Mutations in a minibinder against a Rotaria socialis protein

The target is the Cdc37 Hsp90 binding domain-containing protein from Rotaria socialis.

Target sequence: MVGMIVLRVVQQNQLNLEKYGKCLDFDKSQQILEENIVLVCQEAYDYLVRWSINIAMDDDFVGMARVSNQALVIEFILKLIKNKKDGTIECTKAFFRRILTDGRYREDFRSEHHMLEQHINKRAQQQNGTVEAEDEKD

Starting binder sequence: SRRLRRLIARLESRVRFYEGPLAPVAAVAAQGGGLSEEDRRDVRELSEDHRASIERFTERIERAERRLAARQ

Predicted structure:
Amino acid sequence: MVGMIVLRVVQQNQLNLEKYGKCLDFDKSQQILEENIVLVCQEAYDYLVRWSINIAMDDDFVGMARVSNQALVIEFILKLIKNKKDGTIECTKAFFRRILTDGRYREDFRSEHHMLEQHINKRAQQQNGTVEAEDEKD
Amino acid sequence: SRRLRRLIARLESRVRFYEGPLAPVAAVAAQGGGLSEEDRRDVRELSEDHRASIERFTERIERAERRLAARQ
Repeated sequence: MVGMIVLRVVQQNQLNLEKYGKCLDFDKSQQILEENIVLVCQEAYDYLVRWSINIAMDDDFVGMARVSNQALVIEFILKLIKNKKDGTIECTKAFFRRILTDGRYREDFRSEHHMLEQHINKRAQQQNGTVEAEDEKD
Repeated sequence: SRRLRRLIARLESRVRFYEGPLAPVAAVAAQGGGLSEEDRRDVRELSEDHRASIERFTERIERAERRLAARQ
């Protein structure tokens, strides 16, 4: 039961979640989230971070930056939800309005994104180092 | 051979991660007759990318399995 609950959002929305993860356009990103508001959740964030780590393990740092950016968008919206009485749709609209119109908010977002990228790269190197060490001959 | 078995398990975990999306995405494409051309292209591209990763790691698994078998 618990395992099924954890996987339902990702599995039931896999196409839209991965389309969202690779999206480069803020307007389209907002559209996908508003049309699939269930994606604004911790499970989607966790999936996108795991996906980013796997991309980084394949030395695709541009792809990692793309997907991790989209994960961070969800995290920022979730923070708005925790701090306000507004619902998920309203917080989603608020995030995209602020990121497009408030330069200091954009700077904060970019700073957090760089920190997330560093974390992802560290995790990818740890996993690659473990695999490389075990791939060595006895 | 404990190192080879652990390597195989980790590579299998990578394969499972990339396999996970394939069935749900294929099911939506197969049943959604109303998918836009953009959506159909996204399904194809995503599936191809995941399959390429799966092939890469499956080849490494097969090599590791042959090495393990040769030591027995």

Every structure and outcome here is a computer prediction, and none was measured in a laboratory.

1. Is a binder with F to Q at position 17 expected to keep, gain or lose binding? F17, in the binder's first helix, rests against the target's Y47, R50, W51 and N54. Prediction: it likely loses a great deal. No reliable pose emerges, probably because a polar amide cannot replace a ring on this partly aromatic patch.

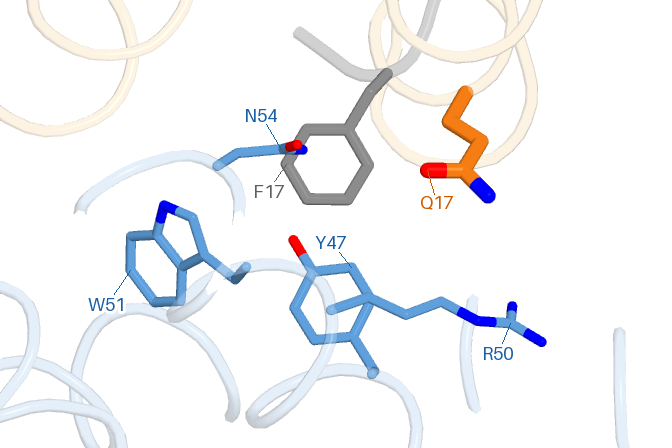
F to Q at position 17 beside the target's Y47, R50, W51 and N54, with the old side chain gray, the new one orange and target residues blue. Only one of the repeated predictions is pictured each time, with dashes for its possible hydrogen bonds; the text follows the consensus of the predictions, so the two can differ.

2. How do F to M at position 17 and R to N at position 60 affect recognition? F17 covers that same patch, while R60, in the binder's second helix, has no lasting target contact. Prediction: recognition suffers badly. The binder cannot be placed with confidence. Methionine may be too flexible to replace the ring, but either mutation could be responsible.

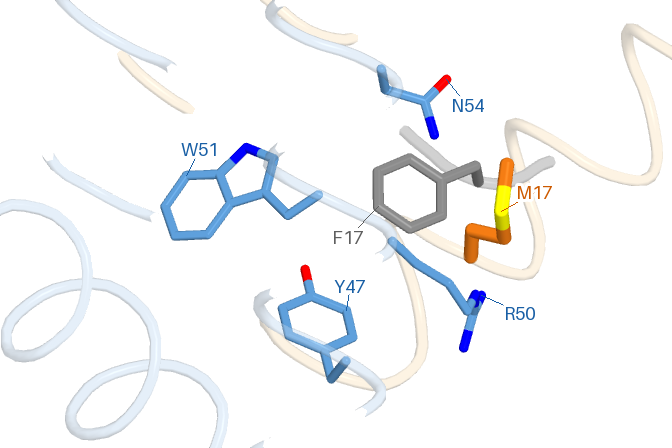
F to M at position 17, overlaid on the earlier design's pose, near the target's Y47, R50, W51 and N54.

3. Were the binder to carry D to E at position 42, how would it fare? D42, in the second helix, lies against the target's K19. Prediction: likely worse than the running best. The pose becomes uncertain. Since the charge is unchanged, the extra length may be what fits poorly.

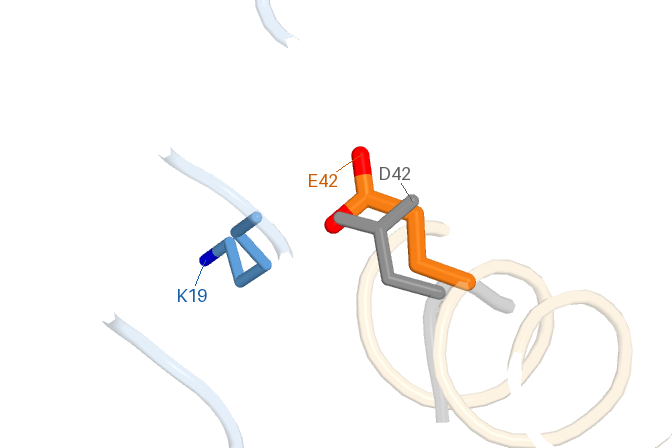
D to E at position 42, with the target's K19.

4. Should P to A at position 21 be avoided? P21, in the first helix, sits against the target's Q14 and E18. Prediction: no, it greatly boosts expected binding, and this design becomes the running best. A21 only grazes the target's Q14, E18 and Y47, but the binder's L7 now meets the target's N128, and its R14 hydrogen-bonds to Q127. Replacing proline with a small, helix-friendly residue may let the helix settle better.

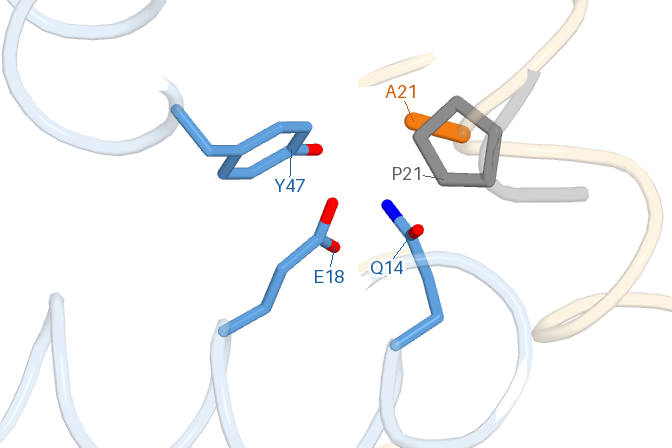
P to A at position 21, with the target's Q14, E18 and Y47.

5. With A21 carried forward, do R to Q at position 14 and F to Y at position 57 keep, gain or lose binding? The binder's R14 hydrogen-bonds to the target's N54 and Q127 and touches M57. Its F57, in the second helix, leans on the target's M57 and D58. Prediction: a large loss is likely. No dependable pose remains. Losing arginine's reach or adding a hydroxyl beside methionine could each be costly.

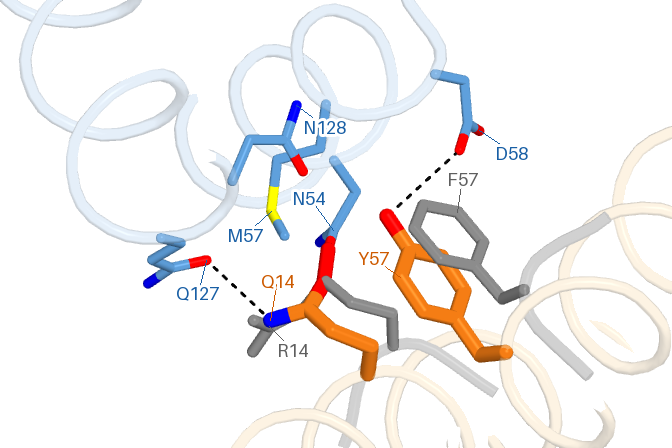
R to Q at position 14 and F to Y at position 57, with the target's N54, M57, D58, Q127 and N128.

6. What do F to L at position 17 and V to W at position 43 do to recognition? F17 now contacts the target's Y47, R50 and W51, and V43, in the second helix, meets its L15. Prediction: recognition suffers greatly. Both replacements keep those partners. Some contacts form elsewhere, but the binder loses its links to the target's Q127 and K28, and its P24 leaves Q14. A poorer shape match at either position may disturb the wider fit.

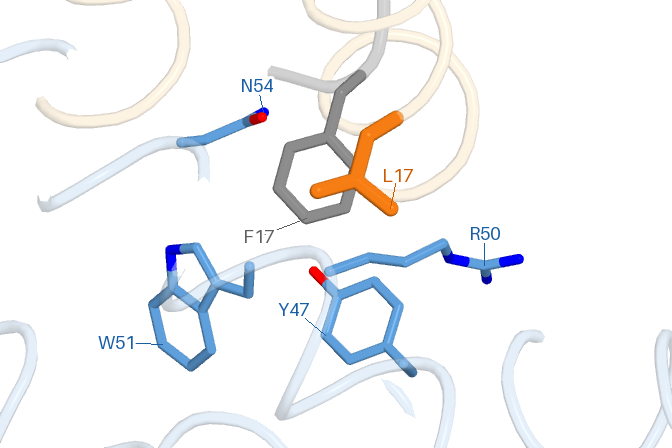
F to L at position 17, with the target's Y47, R50, W51 and N54.

7. How would P to T at position 24 and H to Y at position 50 fare against the running best? P24, in the first helix, touches the target's Q14. H50, in the second, hydrogen-bonds to its E18 and adjoins W51. Prediction: likely far worse. T24 adds the target's Q11, and Y50 keeps histidine's partners, so the contacts do not explain the drop.

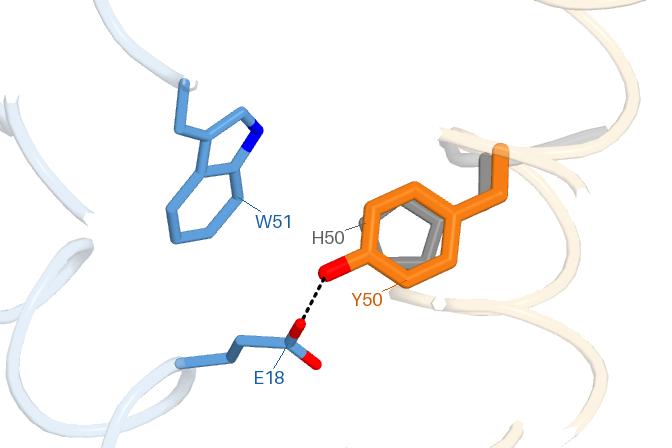
H to Y at position 50, with the target's E18 and W51.

8. Should R to Q at position 3 with F to Y at position 57 be avoided? The binder's R3 just brushes the target's loop residue G129, while F57 rests on its M57 and D58. Prediction: yes, expected binding drops sharply. The model finds no convincing placement. Tyrosine at 57 is shared with design 5, making it the likelier cause, though it is not tested alone.

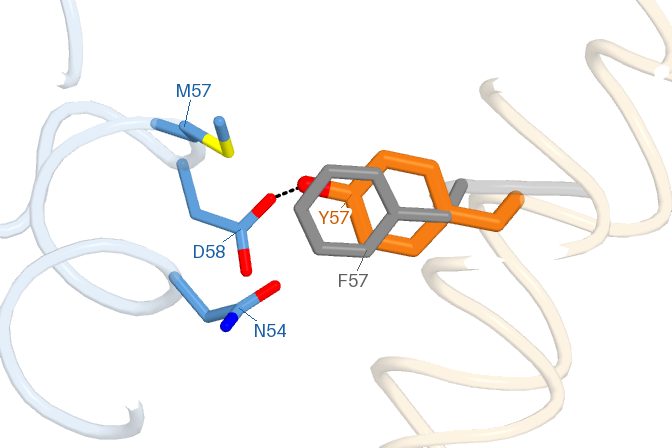
F to Y at position 57, with the target's N54, M57 and D58.

9. Is binding expected to hold, rise or fall with V to S at position 25 and R to H at position 60? V25, in the first helix, skims the target's Q14 and E18. R60 now hydrogen-bonds to the target's N128 and M57 backbone. Prediction: it likely falls a long way. The pose is unreliable. Histidine may not reach arginine's partners, and serine gives up nonpolar surface.

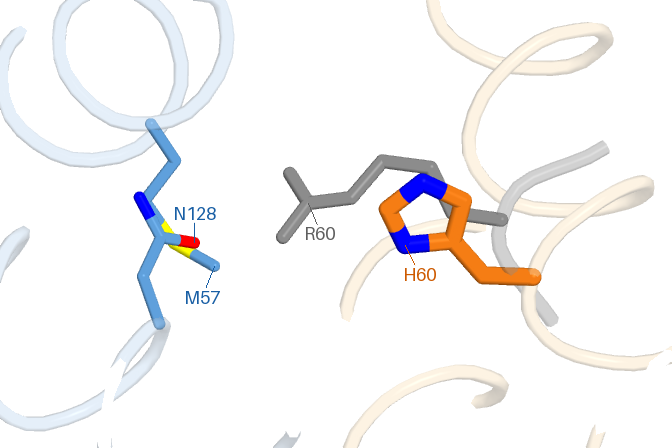
R to H at position 60, with the target's M57 and N128.

10. What is the effect on recognition of F to L at position 57? The F57 ring lies across the target's M57 and D58. Prediction: recognition suffers. L57 holds no lasting contact and the binder shifts. Its R14 trades the target's Q127 for a salt bridge with D58, and its L7 leaves N128. The ring probably helps hold the helices in position.

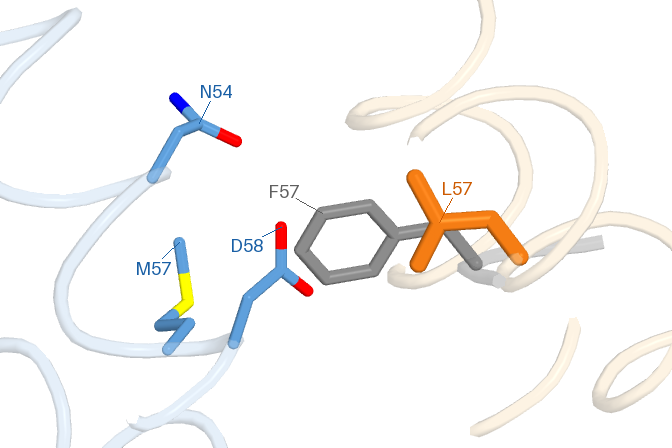
F to L at position 57, with the target's N54, M57 and D58.

11. Were the binder to carry L to Y at position 7 and F to S at position 17, how would it compare? L7 touches the target's N128, and F17 its Y47, R50 and W51. Prediction: likely far worse than the running best. Y7 meets the target's V131 instead, while S17 has no stable partner. Uncovering the aromatic patch is a plausible cause, consistent with design 1.

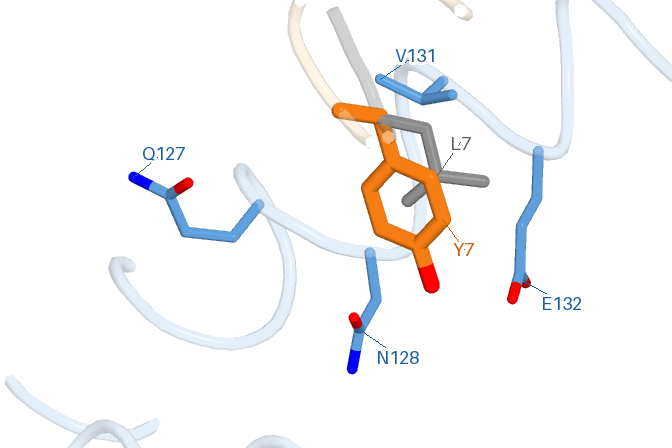
L to Y at position 7, with the target's Q127, N128, V131 and E132.

12. Should R to I at position 6 with E to N at position 38 be avoided? The binder's R6 and E38 form salt bridges with the target's D138 and K28, respectively. Prediction: not necessarily; the pair is about neutral, and the running best stays. Both bridges vanish, suggesting that these charge pairs, probably exposed to water, contribute little.

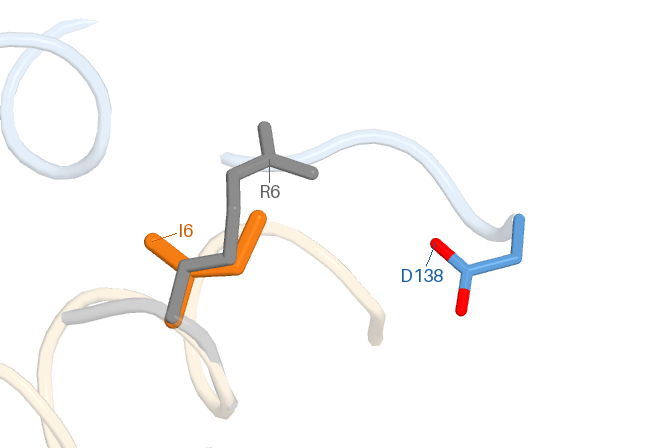
R to I at position 6, with the target's D138.

13. Do A to I at position 21 and P to S at position 24 keep, gain or lose binding? A21 lightly contacts the target's Q14, E18 and Y47, and P24 meets its Q14. Prediction: a heavy loss is likely. No trustworthy pose is found. Branched isoleucine may crowd the site, though removing P24 could also matter.

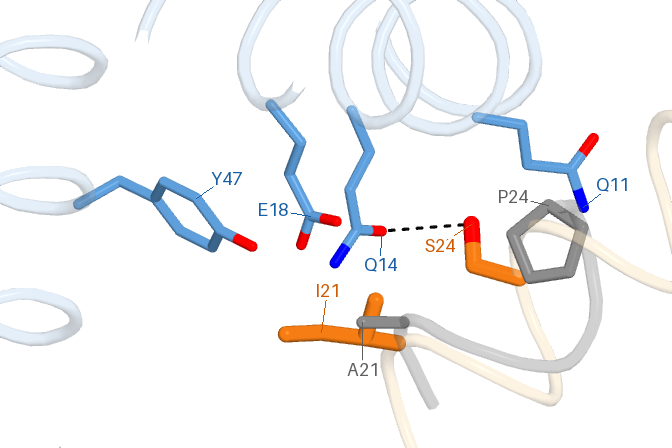
A to I at position 21 and P to S at position 24, with the target's Q11, Q14, E18 and Y47.

14. How does recognition respond to Y to W at position 18 and L to K at position 46? The binder's Y18 lies against the target's W51 and N54, and its L46 against E18 and K22. Prediction: recognition suffers severely. The binder has no clear placement. Tryptophan may be too bulky, or the new lysine may be repelled by the target's K22.

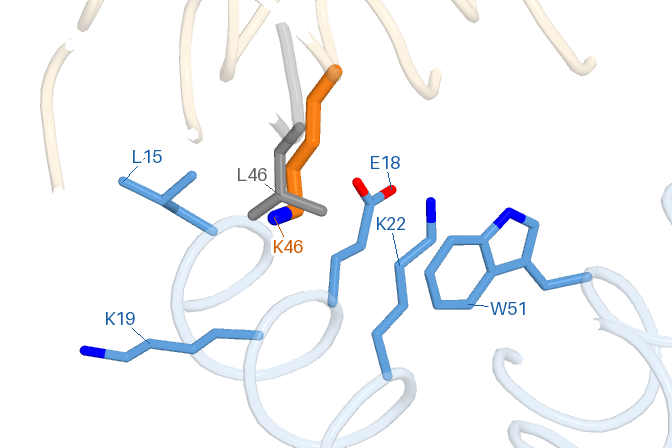
L to K at position 46, with the target's L15, E18, K19, K22 and W51.

15. How would a binder with R to M at position 10 and D to E at position 49 fare? R10 touches the target's Q127 and hydrogen-bonds to its backbone, while D49 forms a salt bridge with the target's K22. Prediction: likely worse than the running best. E49 keeps the bridge and M10 still touches Q127, so the hydrogen bond that methionine cannot donate is the likelier cost.

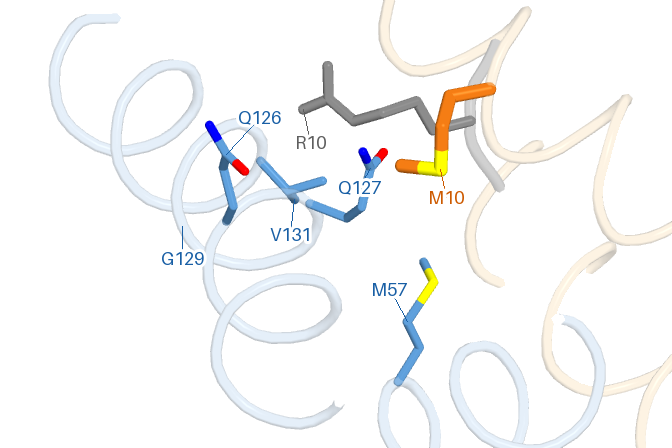
R to M at position 10, with the target's M57, Q126, Q127, G129 and V131.

16. Should A to N at position 21 be avoided? A21 makes only glancing contact with the target's Q14, E18 and Y47. Prediction: yes, expected binding drops steeply. N21 hydrogen-bonds to the target's Q14 and Y47, so the added contacts do not account for the result. Asparagine's greater size and weaker helix preference may outweigh them.

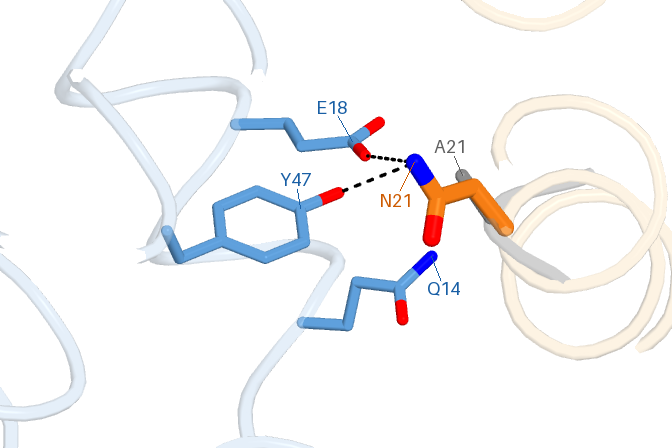
A to N at position 21, with the target's Q14, E18 and Y47.

17. Is R to K at position 60 expected to keep, gain or lose binding? R60 hydrogen-bonds to the target's N128 and M57 backbone. Prediction: it likely loses much of it. K60 merely brushes the target's M57 and D58. The charge survives, so arginine's broad, hydrogen-bonding tip appears to be what matters.

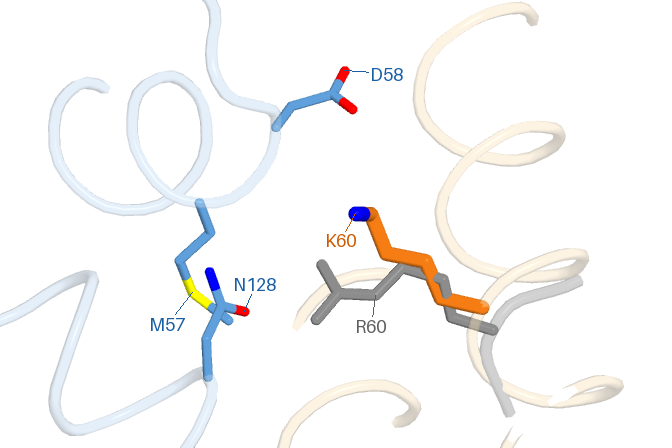
R to K at position 60, with the target's M57, D58 and N128.

18. How do R to N at position 14 and V to L at position 25 affect recognition? R14 hydrogen-bonds to the target's N54 and Q127 and touches its M57, while V25 skims its Q14 and E18. Prediction: recognition improves, and this becomes the running best. N14 stays against the target's N54 and M57 without the hydrogen bonds, and L25 settles onto its Q14 and L15. The binder's S13 also gains hydrogen bonds to the target's R50, and its P24 reaches Q11. Closer packing may explain the gain, but neither mutation can be credited alone.

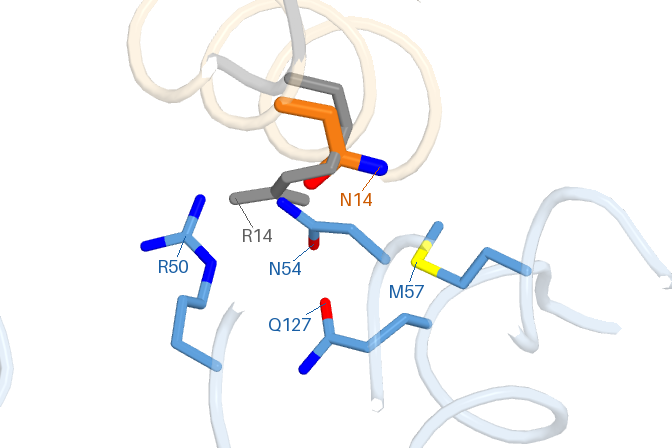
R to N at position 14, with the target's R50, N54, M57 and Q127.

Design 18 is the best overall, combining P to A at position 21, R to N at position 14 and V to L at position 25. It is predicted to bind far better than the start, with a confidently modelled interface.

Final binder sequence: SRRLRRLIARLESNVRFYEGALAPLAAVAAQGGGLSEEDRRDVRELSEDHRASIERFTERIERAERRLAARQ

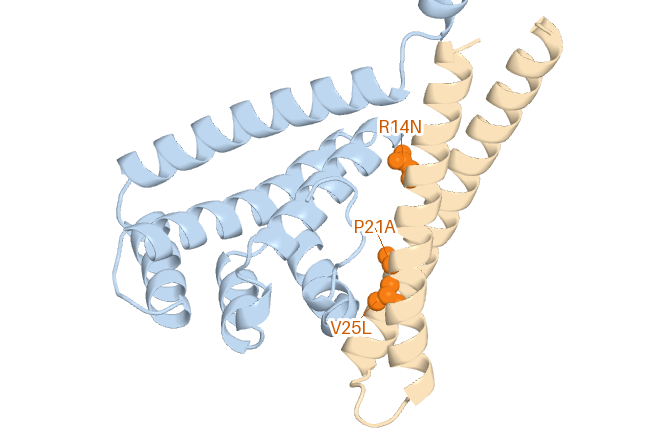
The final complex, with the target pale blue, the binder pale orange and side chains that differ from the start as orange spheres.

For this target, the predictions favor phenylalanine at binder position 17, over the target's Y47, R50 and W51, and at 57, over its M57 and D58. They favor arginine at 60, bonding to the target's N128 and M57 backbone, short aspartate at 42 beside its K19, and small alanine at 21. Evidence from paired mutations supports N14 with L25 in the binder and, less firmly, keeping its R10, Y18, P24, V43, L46 and H50. The salt bridges from binder positions 6 and 38 look dispensable. The predictions argue against proline or asparagine at 21, against giving up either phenylalanine, and against assuming that a matching charge or an extra hydrogen bond ensures a good fit.